Antibody Fv variants against adhesion G-protein coupled receptor G6

The target is adhesion G-protein coupled receptor G6 from Amphibalanus amphitrite: MFRLTICLLVLGAALAKPAEKASDKSANHAAALKSEMLHSQKTAIEVGESRGLSDEPQPLPKPTTNSTDLRQMSYFVLNSGQYYFASTNYPNDDYPNYDYFSFVLDTASGYPMEIYCNPFDVESHPNCDYDWLQLDYTKYCGSGAFYYYGTPIVVEFSSDGSITRPGFYCRVTVP

The starting Fv has a heavy chain (HC) and a light chain (LC), each numbered sequentially: VH: QVQLQESGPGLVKPSETLSLTCTVSGFSVSDDKWHWVRQAPGKGLEWLGVIYGFGQANYNTPFTSRLTISVDTSKNQFSLKLSSVTAADTAVYYCARSELFGFDHWGQGTLVTVSS VL: EIVLTQSPDFQSVTPKEKVTITCRASQSIRKALHWYQQKPDQSPKLLIKHASELESGIPSRFSGSGSGTDFTLTINSLEAEDAATYYCQQAFTRSLTFGQGTKLEIK

Every structure and every change in binding here comes from prediction rather than measurement.

Problem. Round 1 tries LC R30K/A91F. LC R30 forms a salt bridge with target D106 and rests against target G110, while LC A91 makes a backbone hydrogen bond to target Y149. Compared with the start, does this version have improved predicted binding?

Solution. No, predicted binding declines sharply, and the start remains the incumbent, our best design so far. The variant cannot be placed reliably on the target. A phenyl ring may not fit where alanine comes so close, or lysine may replace arginine poorly, but we cannot separate the two.

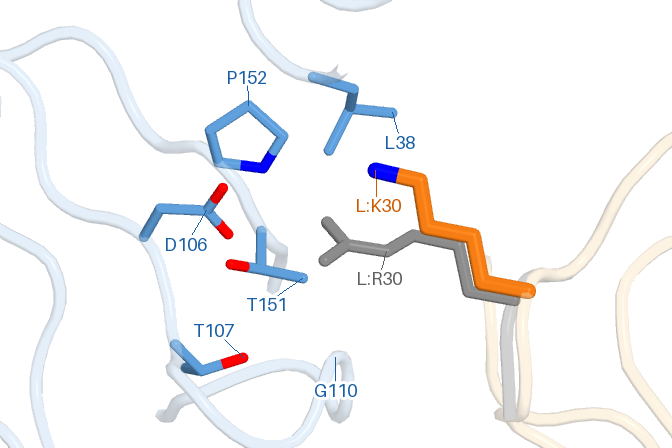
LC R30K is overlaid on the earlier pose near target D106 and G110, with the old side chain gray, the new one orange and target residues blue. Dashes in these pictures mark polar contacts in a single prediction; the discussion ignores those that don't recur across predictions.

Problem. HC Y52 lies against target Y147. Evaluate HC Y52F: is it predicted to be a better binder, a worse binder, or equivalent?

Solution. A worse binder, by prediction, so tyrosine stays. Phenylalanine still meets target Y147, though the pose shifts. Only the hydroxyl is gone, which suggests that it contributes, but the contacts do not show how.

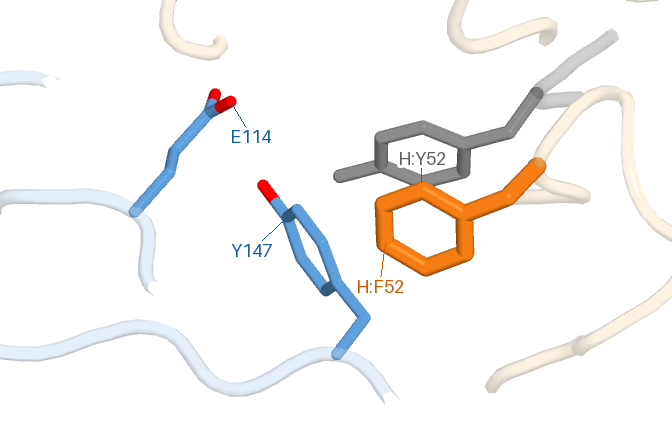
HC Y52F is shown with target E114 and Y147.

Problem. HC L100 contacts target P175, and LC R94 leans on target Y149. How would HC L100F/LC R94P change the modelled engagement with the target?

Solution. It strengthens modelled engagement, and both mutations enter the incumbent. HC F100 keeps target P175, adds target Y111 and T173, and makes a backbone hydrogen bond to that tyrosine. LC P94 only grazes target Y149. The broad phenyl ring plausibly covers this patch better than leucine, although the gain belongs to the pair.

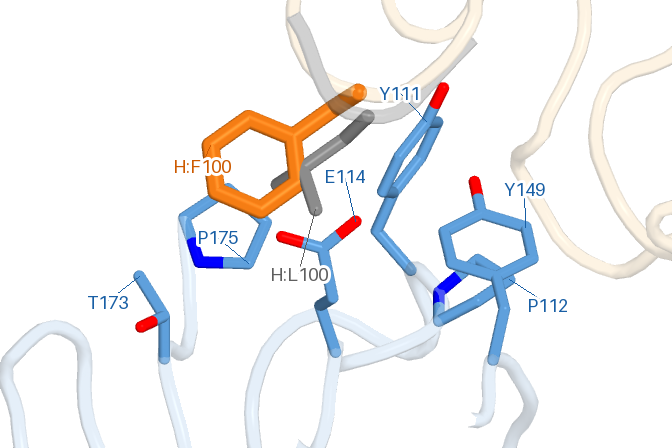
HC L100F is shown with target Y111, E114, T173 and P175.

Problem. In the incumbent, HC F54 touches target L15, Y116, A145, F146 and Y147. Can you tell me whether the HC F54W version has improved predicted binding?

Solution. No, predicted binding falls steeply, and the mutation is dropped. The pose moves, and of those partners tryptophan keeps only target Y116. Its double ring is probably too bulky to sit where phenylalanine does.

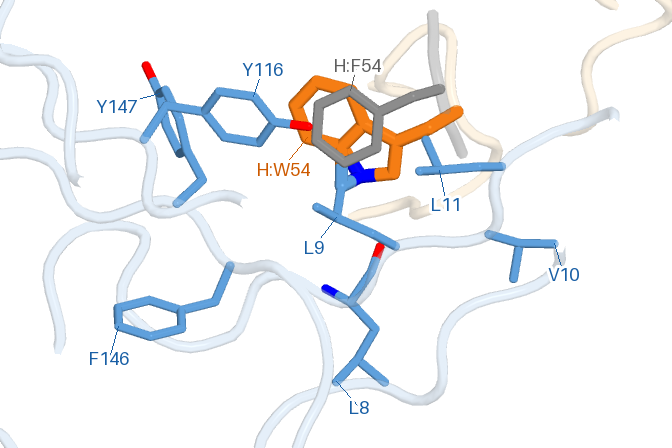
HC F54W is shown with target Y116, F146 and Y147.

Problem. HC G102 has no consistent contact with the target. Evaluate HC G102R: do you expect a better binder, a worse one, or an equivalent?

Solution. A better predicted binder, and arginine is carried forward. It merely brushes target Y111. As the pose shifts, LC A91 comes to rest against that tyrosine and HC F100 loses its packing there. So light a touch hardly explains the gain, which may come indirectly from the way the loop sits.

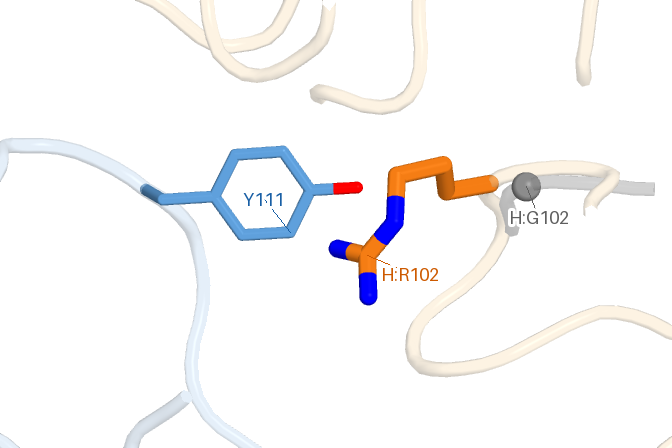
HC G102R is shown with target Y111.

Problem. HC F54 now lies against target Y116 and Y147, while LC E53 has no lasting target partner. How would HC F54N/LC E53T change computed engagement?

Solution. It strengthens computed engagement, giving a new incumbent. In an altered pose, HC N54 keeps target Y147 but loses target Y116, and LC T53 still has no steady contact. A smaller polar residue may suit HC 54, or removing the LC charge may help. The contacts settle neither possibility.

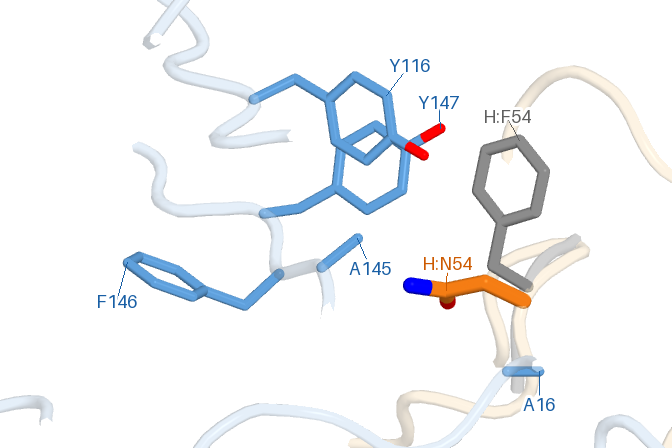
HC F54N is shown with target Y116, F146 and Y147, with the earlier binder overlaid on the new pose.

Problem. Round 7 tries HC R102Y/LC R30Y. HC R102 skims target Y111, and LC R30 pairs with target D106 while touching target G110. Against the incumbent, has predicted binding improved?

Solution. No, predicted binding declines, and both arginines stay. HC Y102 also just skims target Y111, while LC Y30 meets target L38 and G110 but cannot form the salt bridge. The shifted pose brings HC F100 against target Y111 and LC F92 against target P112. The added packing apparently fails to make up for losing the arginines, though either mutation could be responsible.

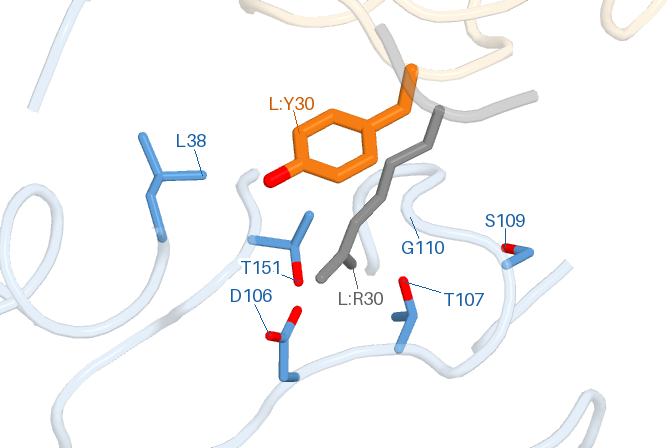
LC R30Y is shown with target L38, D106 and G110.

Problem. HC F100 sits against target E114, T173 and P175, with a backbone hydrogen bond to target Y111. HC F101 contacts target Y149. Evaluate HC F100L/F101I: better, worse, or equivalent in predicted binding?

Solution. A far worse binder, as computed, so the incumbent holds. HC L100 loses target T173 but keeps the other contacts, and HC I101 still reaches target Y149. With the partners so little changed, shape is a likely cause: branched aliphatic side chains offer less flat surface than rings. How the loss divides between the positions is unknown.

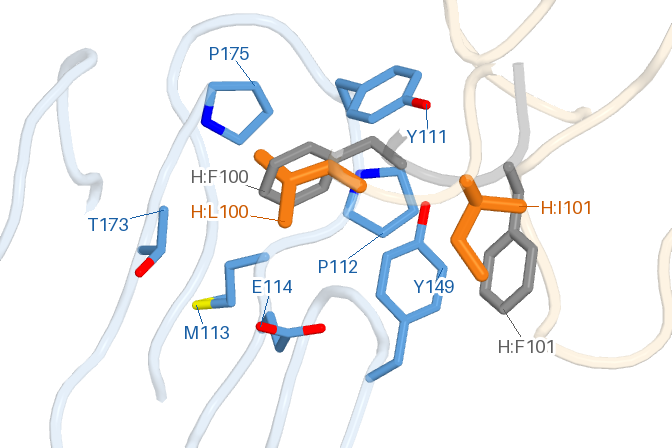
HC F100L/F101I is shown with target Y111, E114, Y149, T173 and P175.

Problem. HC N54 rests on target Y147, and HC F100 has the contacts just described. How would HC N54S/F100Y change predicted engagement?

Solution. It greatly weakens predicted engagement, and neither mutation is kept. HC S54 scarcely reaches target Y147. HC Y100 retains the backbone bond and target T173 and P175, but loses target E114, which now hydrogen bonds to HC Y52. Serine may be too short, or the added hydroxyl at HC 100 may be awkward to accommodate.

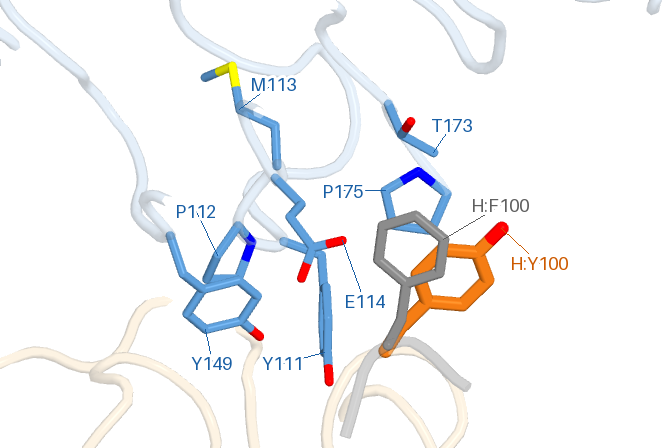
HC F100Y is shown with target Y111, E114, T173 and P175.

Problem. In the incumbent, LC P94 sits against target Y149. Could you tell me whether the LC P94I version has improved predicted binding?

Solution. No, predicted binding is on a par, so proline stays. Isoleucine makes only glancing contact with target Y149, while a change in pose lets HC F100 press against target Y111 and M113. These changes may offset one another, or the position may simply be tolerant.

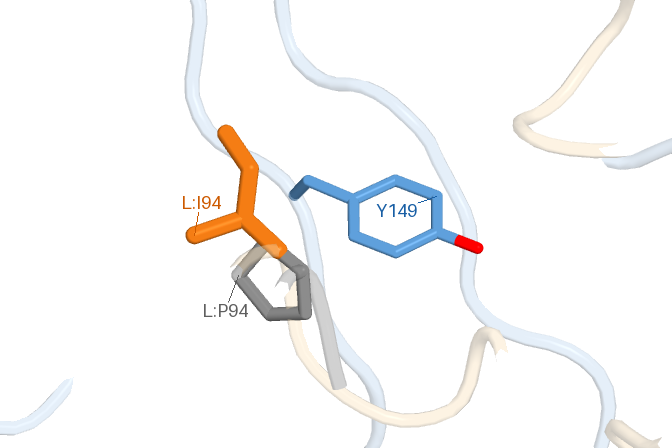
LC P94I is shown with target Y149.

Problem. LC F92 makes faint contact with target G110, P112, Y149 and T151. Evaluate LC F92Y: is the prediction a better binder, a worse binder, or an equivalent?

Solution. Equivalent in predicted binding, and the incumbent is unchanged. Tyrosine forms a hydrogen bond to the backbone of target T151. Such a bond may gain little because both partners must give up bonds to water to make it.

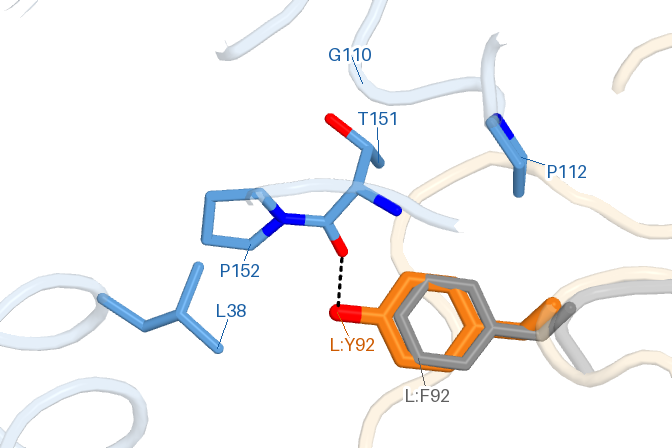
LC F92Y is shown with target G110, P112 and T151.

Problem. Round 12 returns to HC Y52, which still lies against target Y147. How would HC Y52G change modelled engagement?

Solution. It weakens modelled engagement severely, and tyrosine is retained. No trustworthy pose emerges, so we have no new contacts to read. Glycine removes both ring and hydroxyl and can loosen the loop, which would fit a larger loss than phenylalanine causes here.

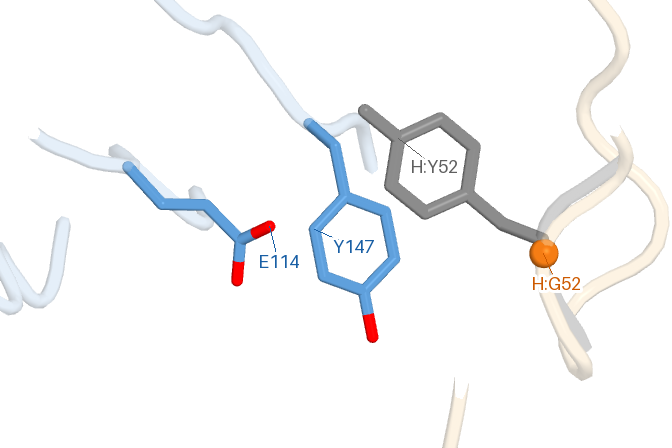
HC Y52G is overlaid on the earlier pose beside target E114 and Y147.

Problem. HC F101 presses against target Y149. Compared with the incumbent, does the HC F101T version have improved predicted binding?

Solution. No, predicted binding drops a long way, and phenylalanine stays. Threonine still touches target Y149 and even hydrogen bonds to it and to target Y111, but the pose moves and LC P94 loses its hold on target Y149. The new polar bonds seem a poor substitute for a large ring, consistent with the round that included isoleucine here.

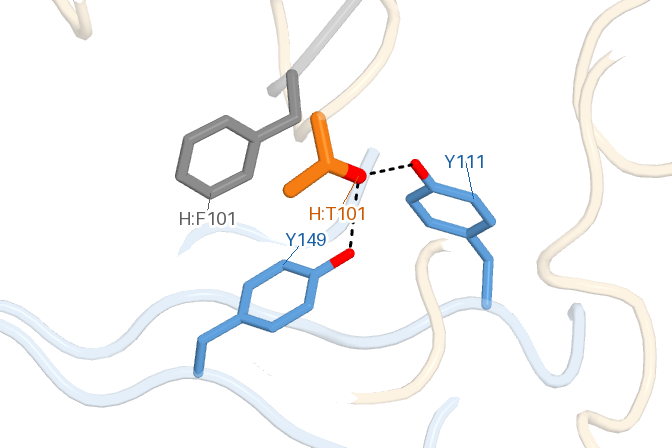
HC F101T is shown with target Y111 and Y149.

Problem. Consider LC P94 again, resting on target Y149. Evaluate LC P94N: better, worse, or equivalent as a predicted binder?

Solution. Equivalent, by prediction, so proline remains. Asparagine keeps the contact with target Y149. Since proline, isoleucine and asparagine fare alike, this position seems to demand no particular chemistry among the three.

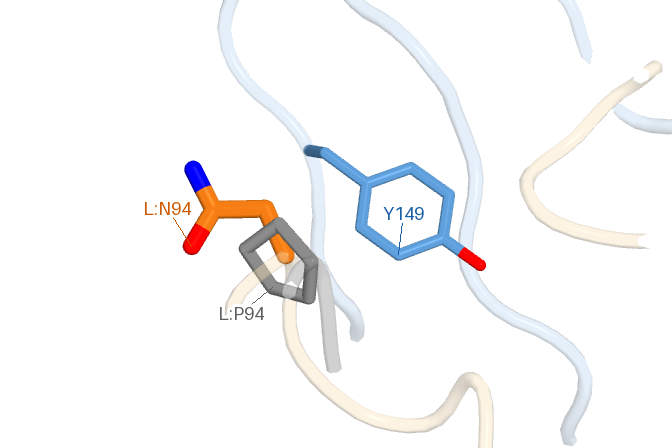
LC P94N is shown with target Y149.

Problem. HC K33 forms a salt bridge with target E114. LC R30 forms another with target D106 and touches target G110. How would HC K33R/LC R30H change computed engagement?

Solution. It leaves computed engagement about the same, and the incumbent stands. HC R33 preserves its salt bridge, whereas LC H30 loses target D106 and only grazes target G110. The pose adjusts, bringing LC F92 against target P112. The bridge to target D106 may be dispensable, or the other changes may compensate for it.

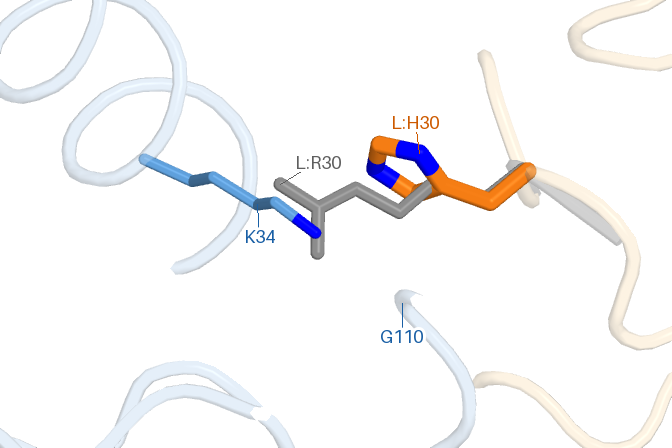
LC R30H is shown with target K34 and G110, with the earlier binder overlaid on the new pose.

The best design overall is the incumbent from round 6, carrying HC F54N/L100F/G102R and LC E53T/R94P. It is predicted to bind far better than the start, and its interface is modelled with confidence.

Its sequence is: VH: QVQLQESGPGLVKPSETLSLTCTVSGFSVSDDKWHWVRQAPGKGLEWLGVIYGNGQANYNTPFTSRLTISVDTSKNQFSLKLSSVTAADTAVYYCARSEFFRFDHWGQGTLVTVSS VL: EIVLTQSPDFQSVTPKEKVTITCRASQSIRKALHWYQQKPDQSPKLLIKHASTLESGIPSRFSGSGSGTDFTLTINSLEAEDAATYYCQQAFTPSLTFGQGTKLEIK

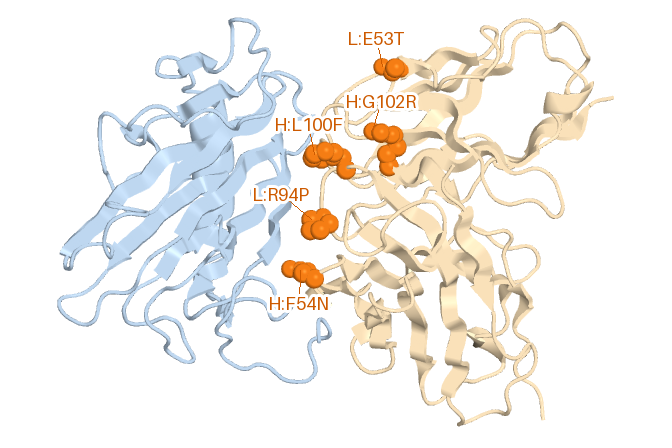
The whole final complex is shown with the target pale blue, the binder pale orange and the side chains that differ from the start as orange spheres.

What, then, does this target want? The predictions favor a binder that covers its tyrosines and the surface beside them. That means phenylalanine at HC 101 against target Y149, tyrosine at HC 52 against target Y147, and probably phenylalanine at HC 100 over target E114, T173 and P175, though that position only ever changes alongside another. In the final model, LC A32, H34 and H50 surround target Y111, HC Q56 bonds to the backbone of target Y147, and LC A91 makes a backbone bond to target Y149. None of these supporting residues is tested alone.

The predictions also favor arginine over glycine at HC 102, and asparagine at HC 54 together with threonine at LC 53. Positive side chains at HC 33 and LC 30 complement target E114 and D106, although histidine at LC 30 is tolerated when paired with HC K33R. LC 92 accepts phenylalanine or tyrosine, and LC 94 accepts proline, isoleucine or asparagine.

They disfavor tryptophan at HC 54, trimming HC Y52, and trading the HC F101 ring for threonine, even when new hydrogen bonds appear. They also argue against LC R30K/A91F, HC F100L/F101I, HC N54S/F100Y and HC R102Y/LC R30Y, each judged only as a pair.